Side-chain substitutions in a minibinder against a Cupriavidus Ap4A hydrolase

The starting design was a helical minibinder of 93 residues that laid its first two helices against the target, a diadenosine tetraphosphate (Ap4A) HIT family hydrolase from Cupriavidus. All structures were computer models, and all effects on binding were predicted from them, not measured.

Target sequence: MDSFDASDQDCIFCQVVRGTAPCHTIWEDAHHVAFLSIYAYTPGFAVLVTKAHYRSNLAELDAVVMDRMMEATKVVRRMLDRIFRDVGRTGCDMGGFGVDHAHVKFYVEHGCAGAH

Starting binder sequence: MKKYIKKIIKEFIQEFKAIKDPKKAKISIKYILNNLITVKKLIRYADLEKDKELKKLLKKALKEAKKAIKKFGIDYDEFKDSFEELYSFIKSN

Predicted starting complex, target first:
């Protein structure tokens, strides 16, 4: 899958990957970076982004790209579930709204303590 | 994992210092404090809860949060639960 649309220079997630914009990285592999969201309304908001610039509609990703992104998503989600086990459960949002760069948003649904 | 955690705490210290917009100061402080709670949990996940360097950095971050709260005339009690959780962690063995 080729990258689409906006210049990499205009994309905030591309800037994060290149190291020209600040981010709070908590996990990384060969193709992905996960970092704490700057919009942390509750504890546990995090974002996983692809290092290459793919558009944000994940339904358009090639199978190989999607497979490795979902494996990375599993790793990050399990990490958050483990560290927030006493508070709630981790959810994933793949809606692709906001930045037009392939990403998964993670959040902890608070108030579900003990339901795990 | 320690190098990521150390870098993140140092970045949050600078972010508290960089808050300029009075209209957004309260929400900015809230977001950084919520992320520090995530960092506390990451420290436990990494089995680093006895690491004195990381706890010293967290304490420094909380001092900067208090300075920002005071600078913008915000009621400390709005963040009391976050501060209690983080200080309790810092003081634990």
């Amino acid at each position: 899958m080729d990258s689409f649309d906006a210049s990499d220079q205009d994309c905030i997630f591309c800037q994060v990957v290149r190291g020209t914009a600040p981010c709070h990285t908590i996990w990384e592999d060969a193709h992905h970076v996960a970092f704490l969201s700057i919009y942390a309304y509750t504890p546990g908001f995090a974002v996983l982004v692809t290092k290459a610039h793919y558009r944000s509609n994940l339904a358009e990703l090639d199978a190989v790209v999607m497979d490795r992104m979902m494996e990375a998503t599993k790793v990050v989600r399990r990490m958050l579930d483990r560290i927030f086990r006493d508070v709630g459960r981790t959810g994933c949002d793949m809606g692709g709204f906001g930045v037009d760069h392939a990403h998964v948003k993670f959040y902890v649904e608070h108030g579900c303590a003990g339901a795990h | 994992m320690k190098k990521y955690i150390k870098k993140i705490i140092k970045e949050f210290i600078q972010e508290f210092k960089a808050i300029k917009d009075p209209k957004k100061a309260k929400i900015s402080i809230k977001y950084i404090l919520n992320n520090l709670i995530t960092v506390k949990k990451l420290i436990r996940y990494a089995d680093l809860e006895k690491d004195k360097e990381l706890k010293k950095l967290l304490k420094k971050a909380l001092k900067e949060a208090k300075k920002a709260i005071k600078k913008f005339g915000i009621d400390y009690d709005e963040f009391k639960d976050s501060f209690e959780e983080l200080y309790s962690f810092i003081k634990s063995n």

On binder helix 1, I8, E11, F12 and E15 gathered around target H24, with Y4 against target T25. Helix 2 ran along the target loop from S37 to G44, then brought binder K41, L42 and Y45 to a largely hydrophobic helical patch around target I83.

The variant K30->N + I37->V was predicted to be tolerated, with no real gain, so the starting design remained the current lead. Binder K30 had rested against target Y41, which asparagine only grazed, while valine kept isoleucine's contact with target P43. Neither longer side chain seemed essential.

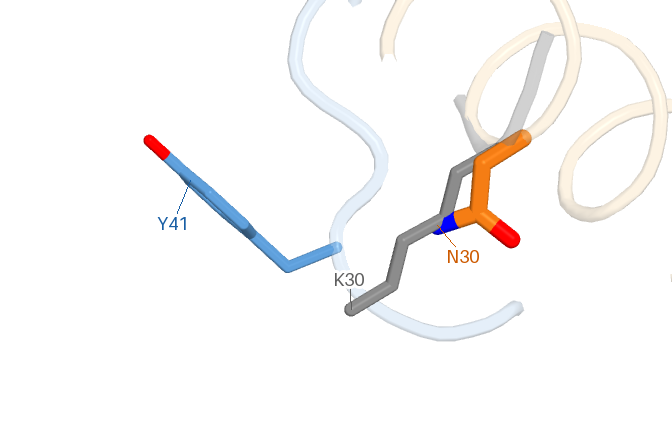
Binder K30->N beside target Y41, with the old side chain gray, the new one orange and the target blue. Dashes in these pictures mark polar contacts in a single prediction; the text counts only contacts that most of the models share.

Y31->H left predicted binding about the same and was not kept. Like tyrosine, histidine lay against target Y39, A40 and Y41, and it added a hydrogen bond to the backbone of target I38. Another aromatic ring could apparently cover this loop.

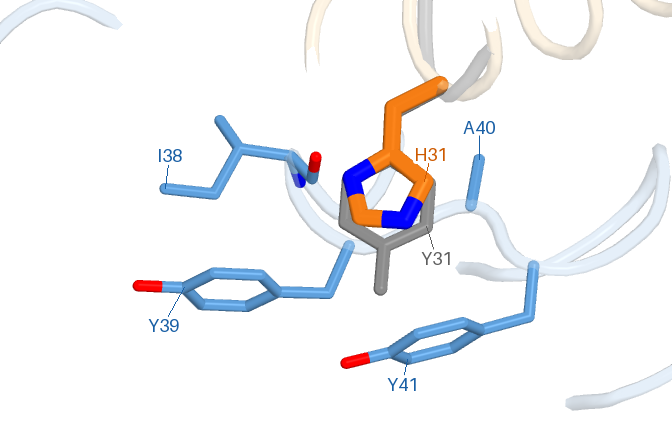
Binder Y31->H with target I38, Y39, A40 and Y41.

With E11->L + L86->I, the modelled interaction got much stronger, and this variant became the current lead. Binder L11 gave up glutamate's hydrogen bond to target H24 but still leaned on that residue. Position 86, on binder helix 4, had no lasting target contact before or after. Nonpolar packing against the histidine, without the cost of burying a charge, is a plausible explanation, although the two substitutions were not separated.

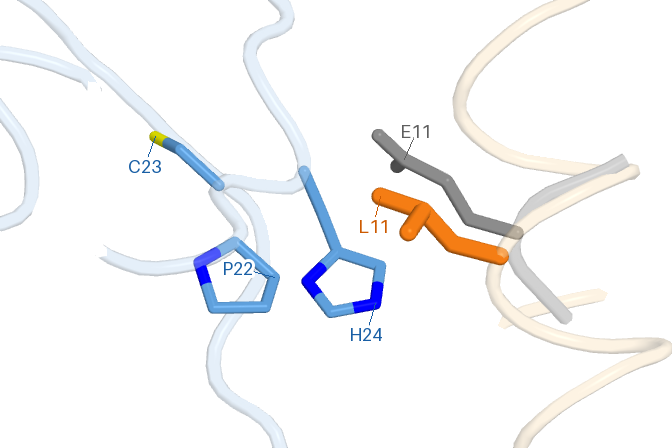
Binder E11->L with target P22, C23 and H24.

Y4->L + I27->M was predicted to be damaging and was dropped. In the current lead, binder Y4 touched target T25 and I26 and hydrogen-bonded to target E28. Leucine preserved the packing but had no hydroxyl for the bond, and binder position 27 lost a faint contact with target Y41. Either loss could have contributed.

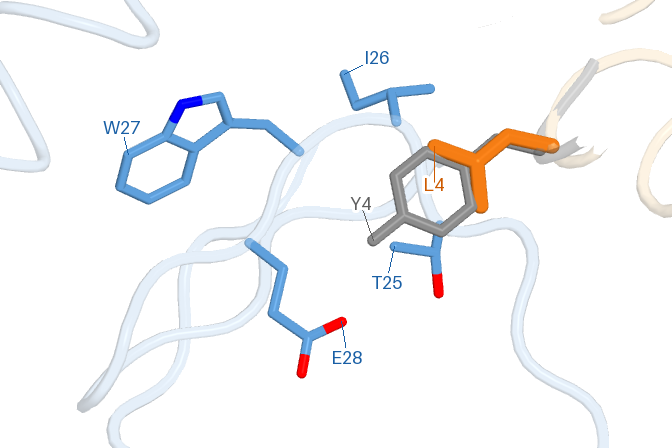
Binder Y4->L with target T25, I26, W27 and E28.

Predicted binding was stronger with K41->Y, which joined the current lead. The binder's lysine had formed a salt bridge with target D86. Tyrosine surrendered it, stayed against target I83 and F84, and reached target V87; elsewhere, binder I8 met target L36. This hydrophobic patch seemed to reward a broad ring more than a charge pair.

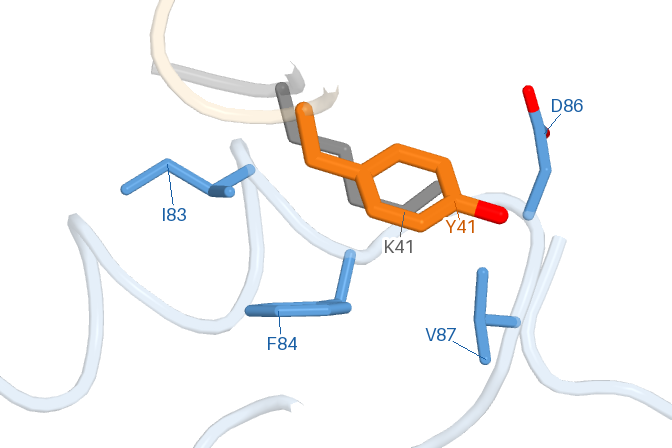
Binder K41->Y with target I83, F84, D86 and V87.

Y31->R weakened the modelled interaction and was set aside. Binder Y31 by then spanned target I38 through Y41 and hydrogen-bonded to the latter. Arginine also bonded to target Y41 but packed only against target Y39. Binder I8 and N35 lost contact with target L36, though binder R44 gained a bond to the backbone of target I83. A flexible, charged chain probably covered the loop less well than a ring.

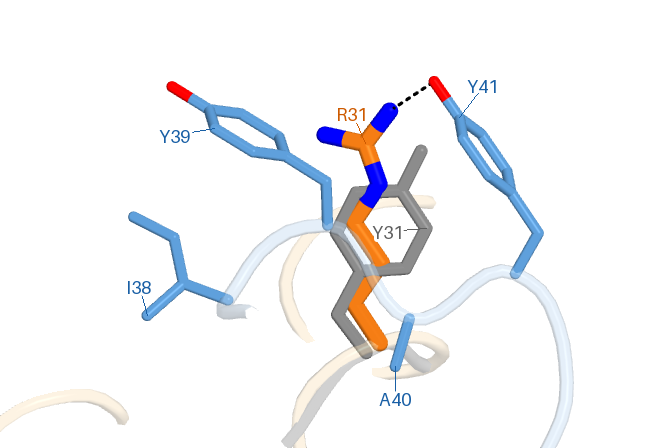
Binder Y31->R with target I38, Y39, A40 and Y41.

For Y31->N + N35->H, predicted binding was much weaker, and the current lead stood. Binder N31 bonded to the backbone of target A40 but let go of target I38 and Y41. Binder H35 retained asparagine's bond to the backbone of target S37 and added packing, while binder I8 and T38 came away from target L36. Lost ring coverage and extra bulk at position 35 may both have mattered.

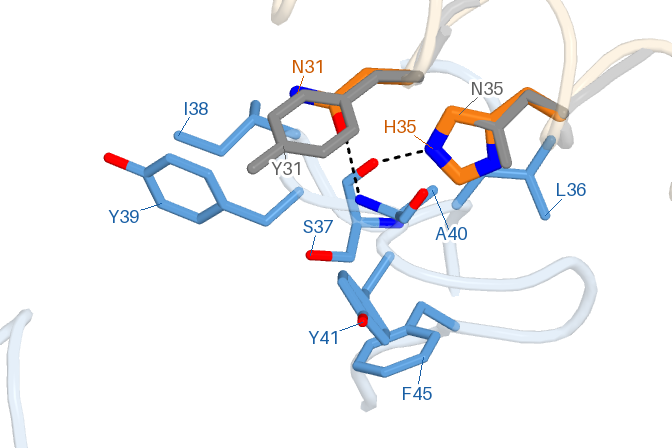
Binder Y31->N + N35->H with target L36 through Y41 and F45.

Y31->V + I37->W was predicted to be severely damaging and was discarded. Of the loop residues that tyrosine had covered, valine reached only target Y41. Tryptophan exchanged the contact with target P43 for target F84, V87 and H110, and binder N34 lost its packing on the loop. New contacts, including binder L42 with target I26, apparently could not offset a poorer fit along that loop.

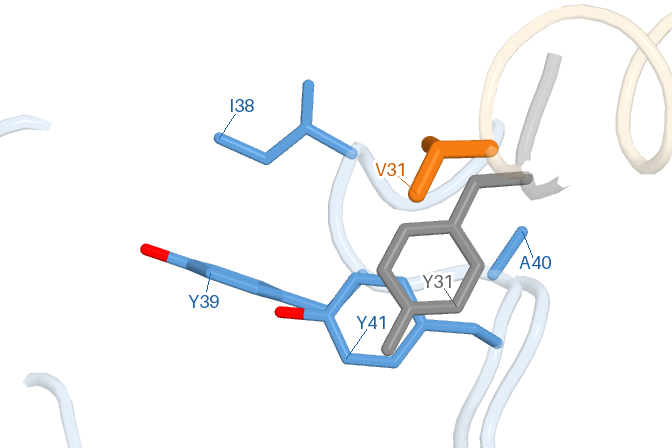
Binder Y31->V with target I38, Y39, A40 and Y41.

F12->S was predicted to be advantageous and entered the current lead. Phenylalanine had touched target H24 and L36, whereas serine made no persistent target contact. The contacts do not explain this gain.

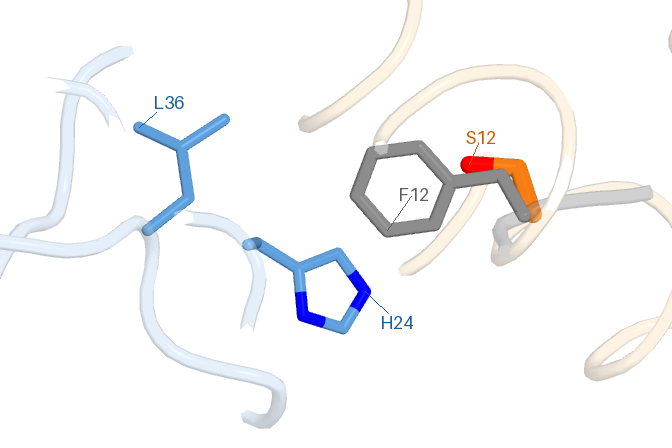
Binder F12->S with target H24 and L36.

The modelled interaction got weaker with E15->T + N34->I, and neither was retained. Threonine lost glutamate's hydrogen bond to target H24. Isoleucine still lay along the target loop, but its side chain could not reproduce asparagine's bonds to the backbone of target A40 and Y41. Both substitutions removed polar contacts, so the cost could not be assigned to either.

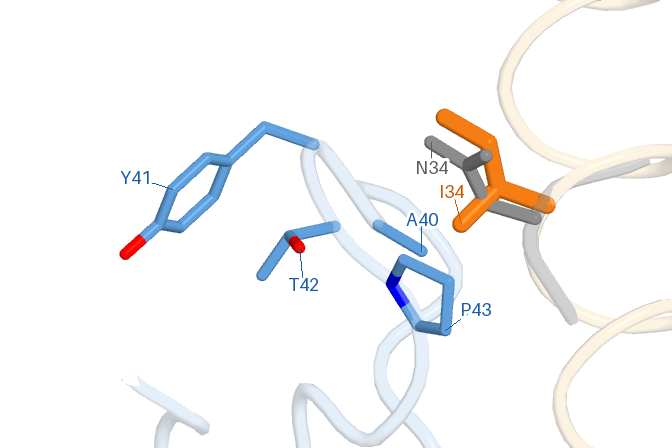
Binder N34->I with target A40, Y41, T42 and P43.

E15->T + K30->W gave weaker predicted binding and was also dropped. The bond to target H24 disappeared again, as did binder L11's contact with that histidine. Tryptophan merely brushed target A40, offering little more than lysine had. A looser hold on target H24 was the likelier cause, though E15->T was never tried alone.

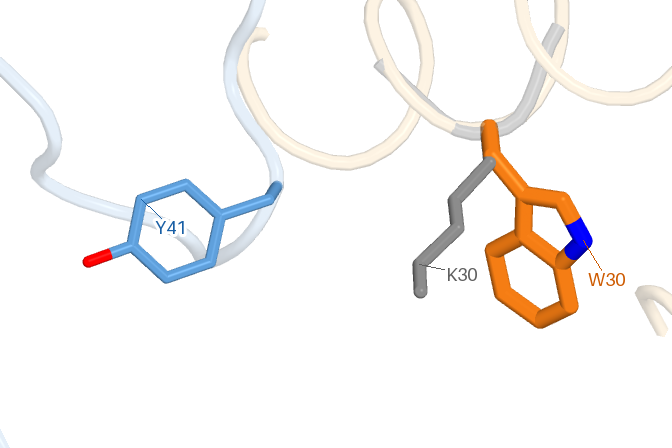
Binder K30->W with target Y41.

L11->S was predicted to be damaging, so leucine stayed. It had nestled against target P22 and H24, while serine only skimmed the histidine. This single substitution supported the idea that binder position 11 benefits from a sizeable nonpolar side chain.

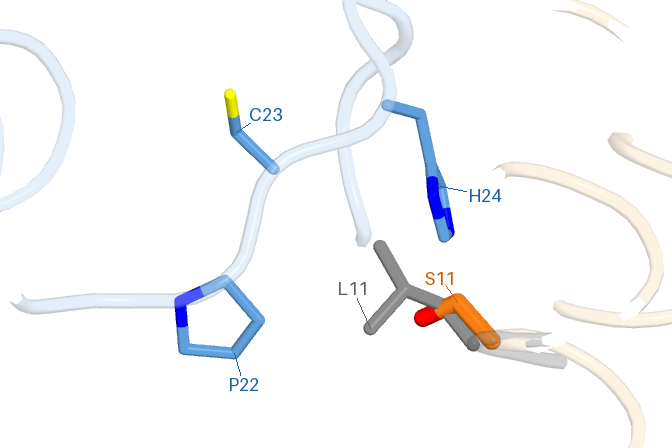
Binder L11->S with target P22, C23 and H24.

With L11->I + Y45->L, predicted binding was weaker than for the current lead, which was retained. Isoleucine kept leucine's contacts and added target C23. Binder L45 still met target R82 and I83 but fell short of target M79, which tyrosine had reached. That shorter reach may explain the result, but an effect of isoleucine's different branching could not be excluded.

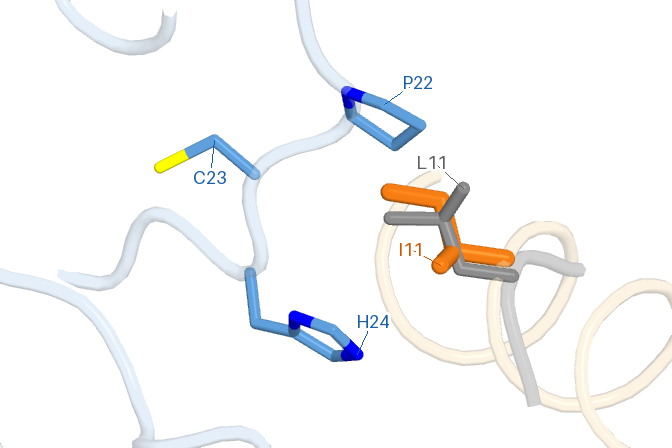
Binder L11->I with target P22, C23 and H24.

K7->N left the modelled interaction essentially unchanged and was not adopted. Lysine had scarcely reached target C23, and asparagine formed a hydrogen bond to its backbone. A bond at the edge of an interface may do little more than replace one to water.

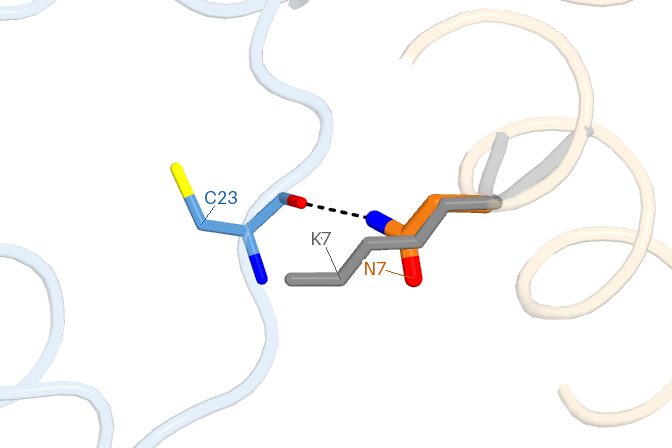
Binder K7->N with target C23.

T38->F made predicted binding much weaker and was rejected. Threonine had sat against target L36 and F84 while bonding to the backbone of target G44. Phenylalanine kept those neighbors and reached target L80, but lost the bond. The site probably suited a small hydrogen-bonding side chain, despite its hydrophobic surroundings, and a regained bond from binder Y31 to target Y41 did not compensate.

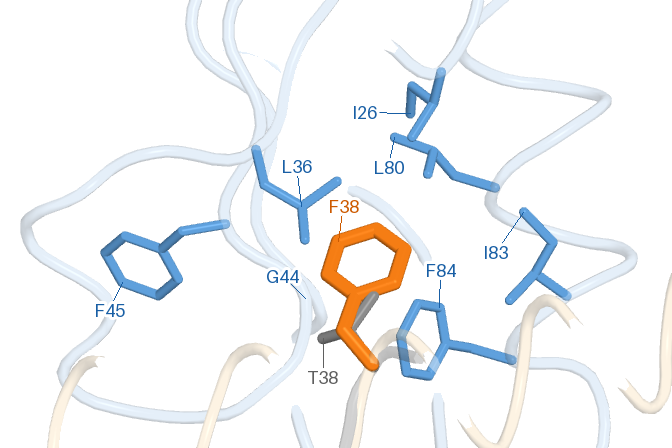
Binder T38->F with surrounding target residues including L36, G44, L80 and F84.

K7->D was predicted to be tolerated, and the current lead did not change. Aspartate lost even lysine's marginal contact with target C23. Since reversing the charge made so little difference, this binder position seemed peripheral.

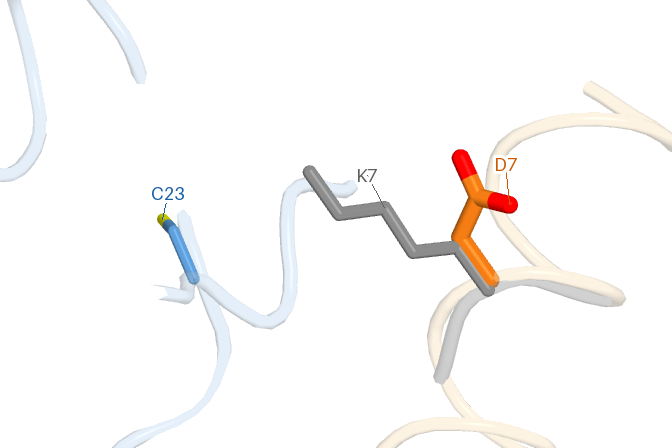
Binder K7->D with target C23.

After L11->T + N34->W, the modelled interaction got far weaker, and the pair was discarded. Threonine touched target H24 but no longer P22. Tryptophan lay against target Y41 and T42, without asparagine's backbone bonds or its contacts with target A40 and P43. Both losses resembled those in earlier unfavorable variants, but their shares were not separated.

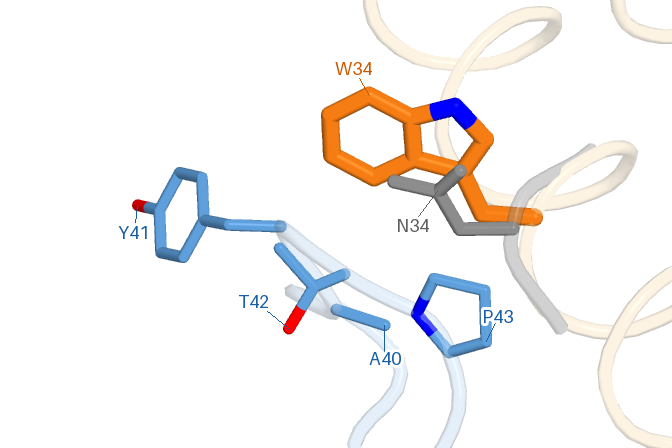
Binder N34->W with target A40, Y41, T42 and P43.

The best design overall carried E11->L + F12->S + K41->Y + L86->I. Its predicted binding was much stronger than that of the starting design, and its interface was modelled with confidence.

Final binder sequence: MKKYIKKIIKLSIQEFKAIKDPKKAKISIKYILNNLITVKYLIRYADLEKDKELKKLLKKALKEAKKAIKKFGIDYDEFKDSFEEIYSFIKSN

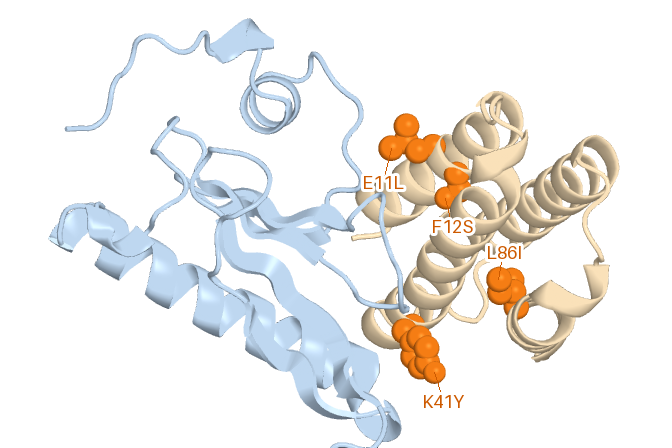
The final complex, with the target pale blue, the binder pale orange and the side chains that differ from the start as orange spheres.

On binder helix 1, the predictions favored leucine at position 11 against target P22 and H24, and serine over phenylalanine at 12. Paired substitutions also suggested keeping glutamate at 15 for its bond to target H24, and tyrosine at 4. On helix 2, the predictions favored an aromatic ring at 31 over the target loop, and compact polar side chains bonded to that loop's backbone: most clearly binder T38, and probably N34 and N35. The target's helical patch preferred tyrosine to lysine at binder position 41, with less direct support for tyrosine at 45. Binder position 7 was permissive. The changes to avoid, by these predictions, were shrinking binder L11 to a small polar residue, removing the ring at 31, and trading hydrogen bonds to the target's backbone for bulk.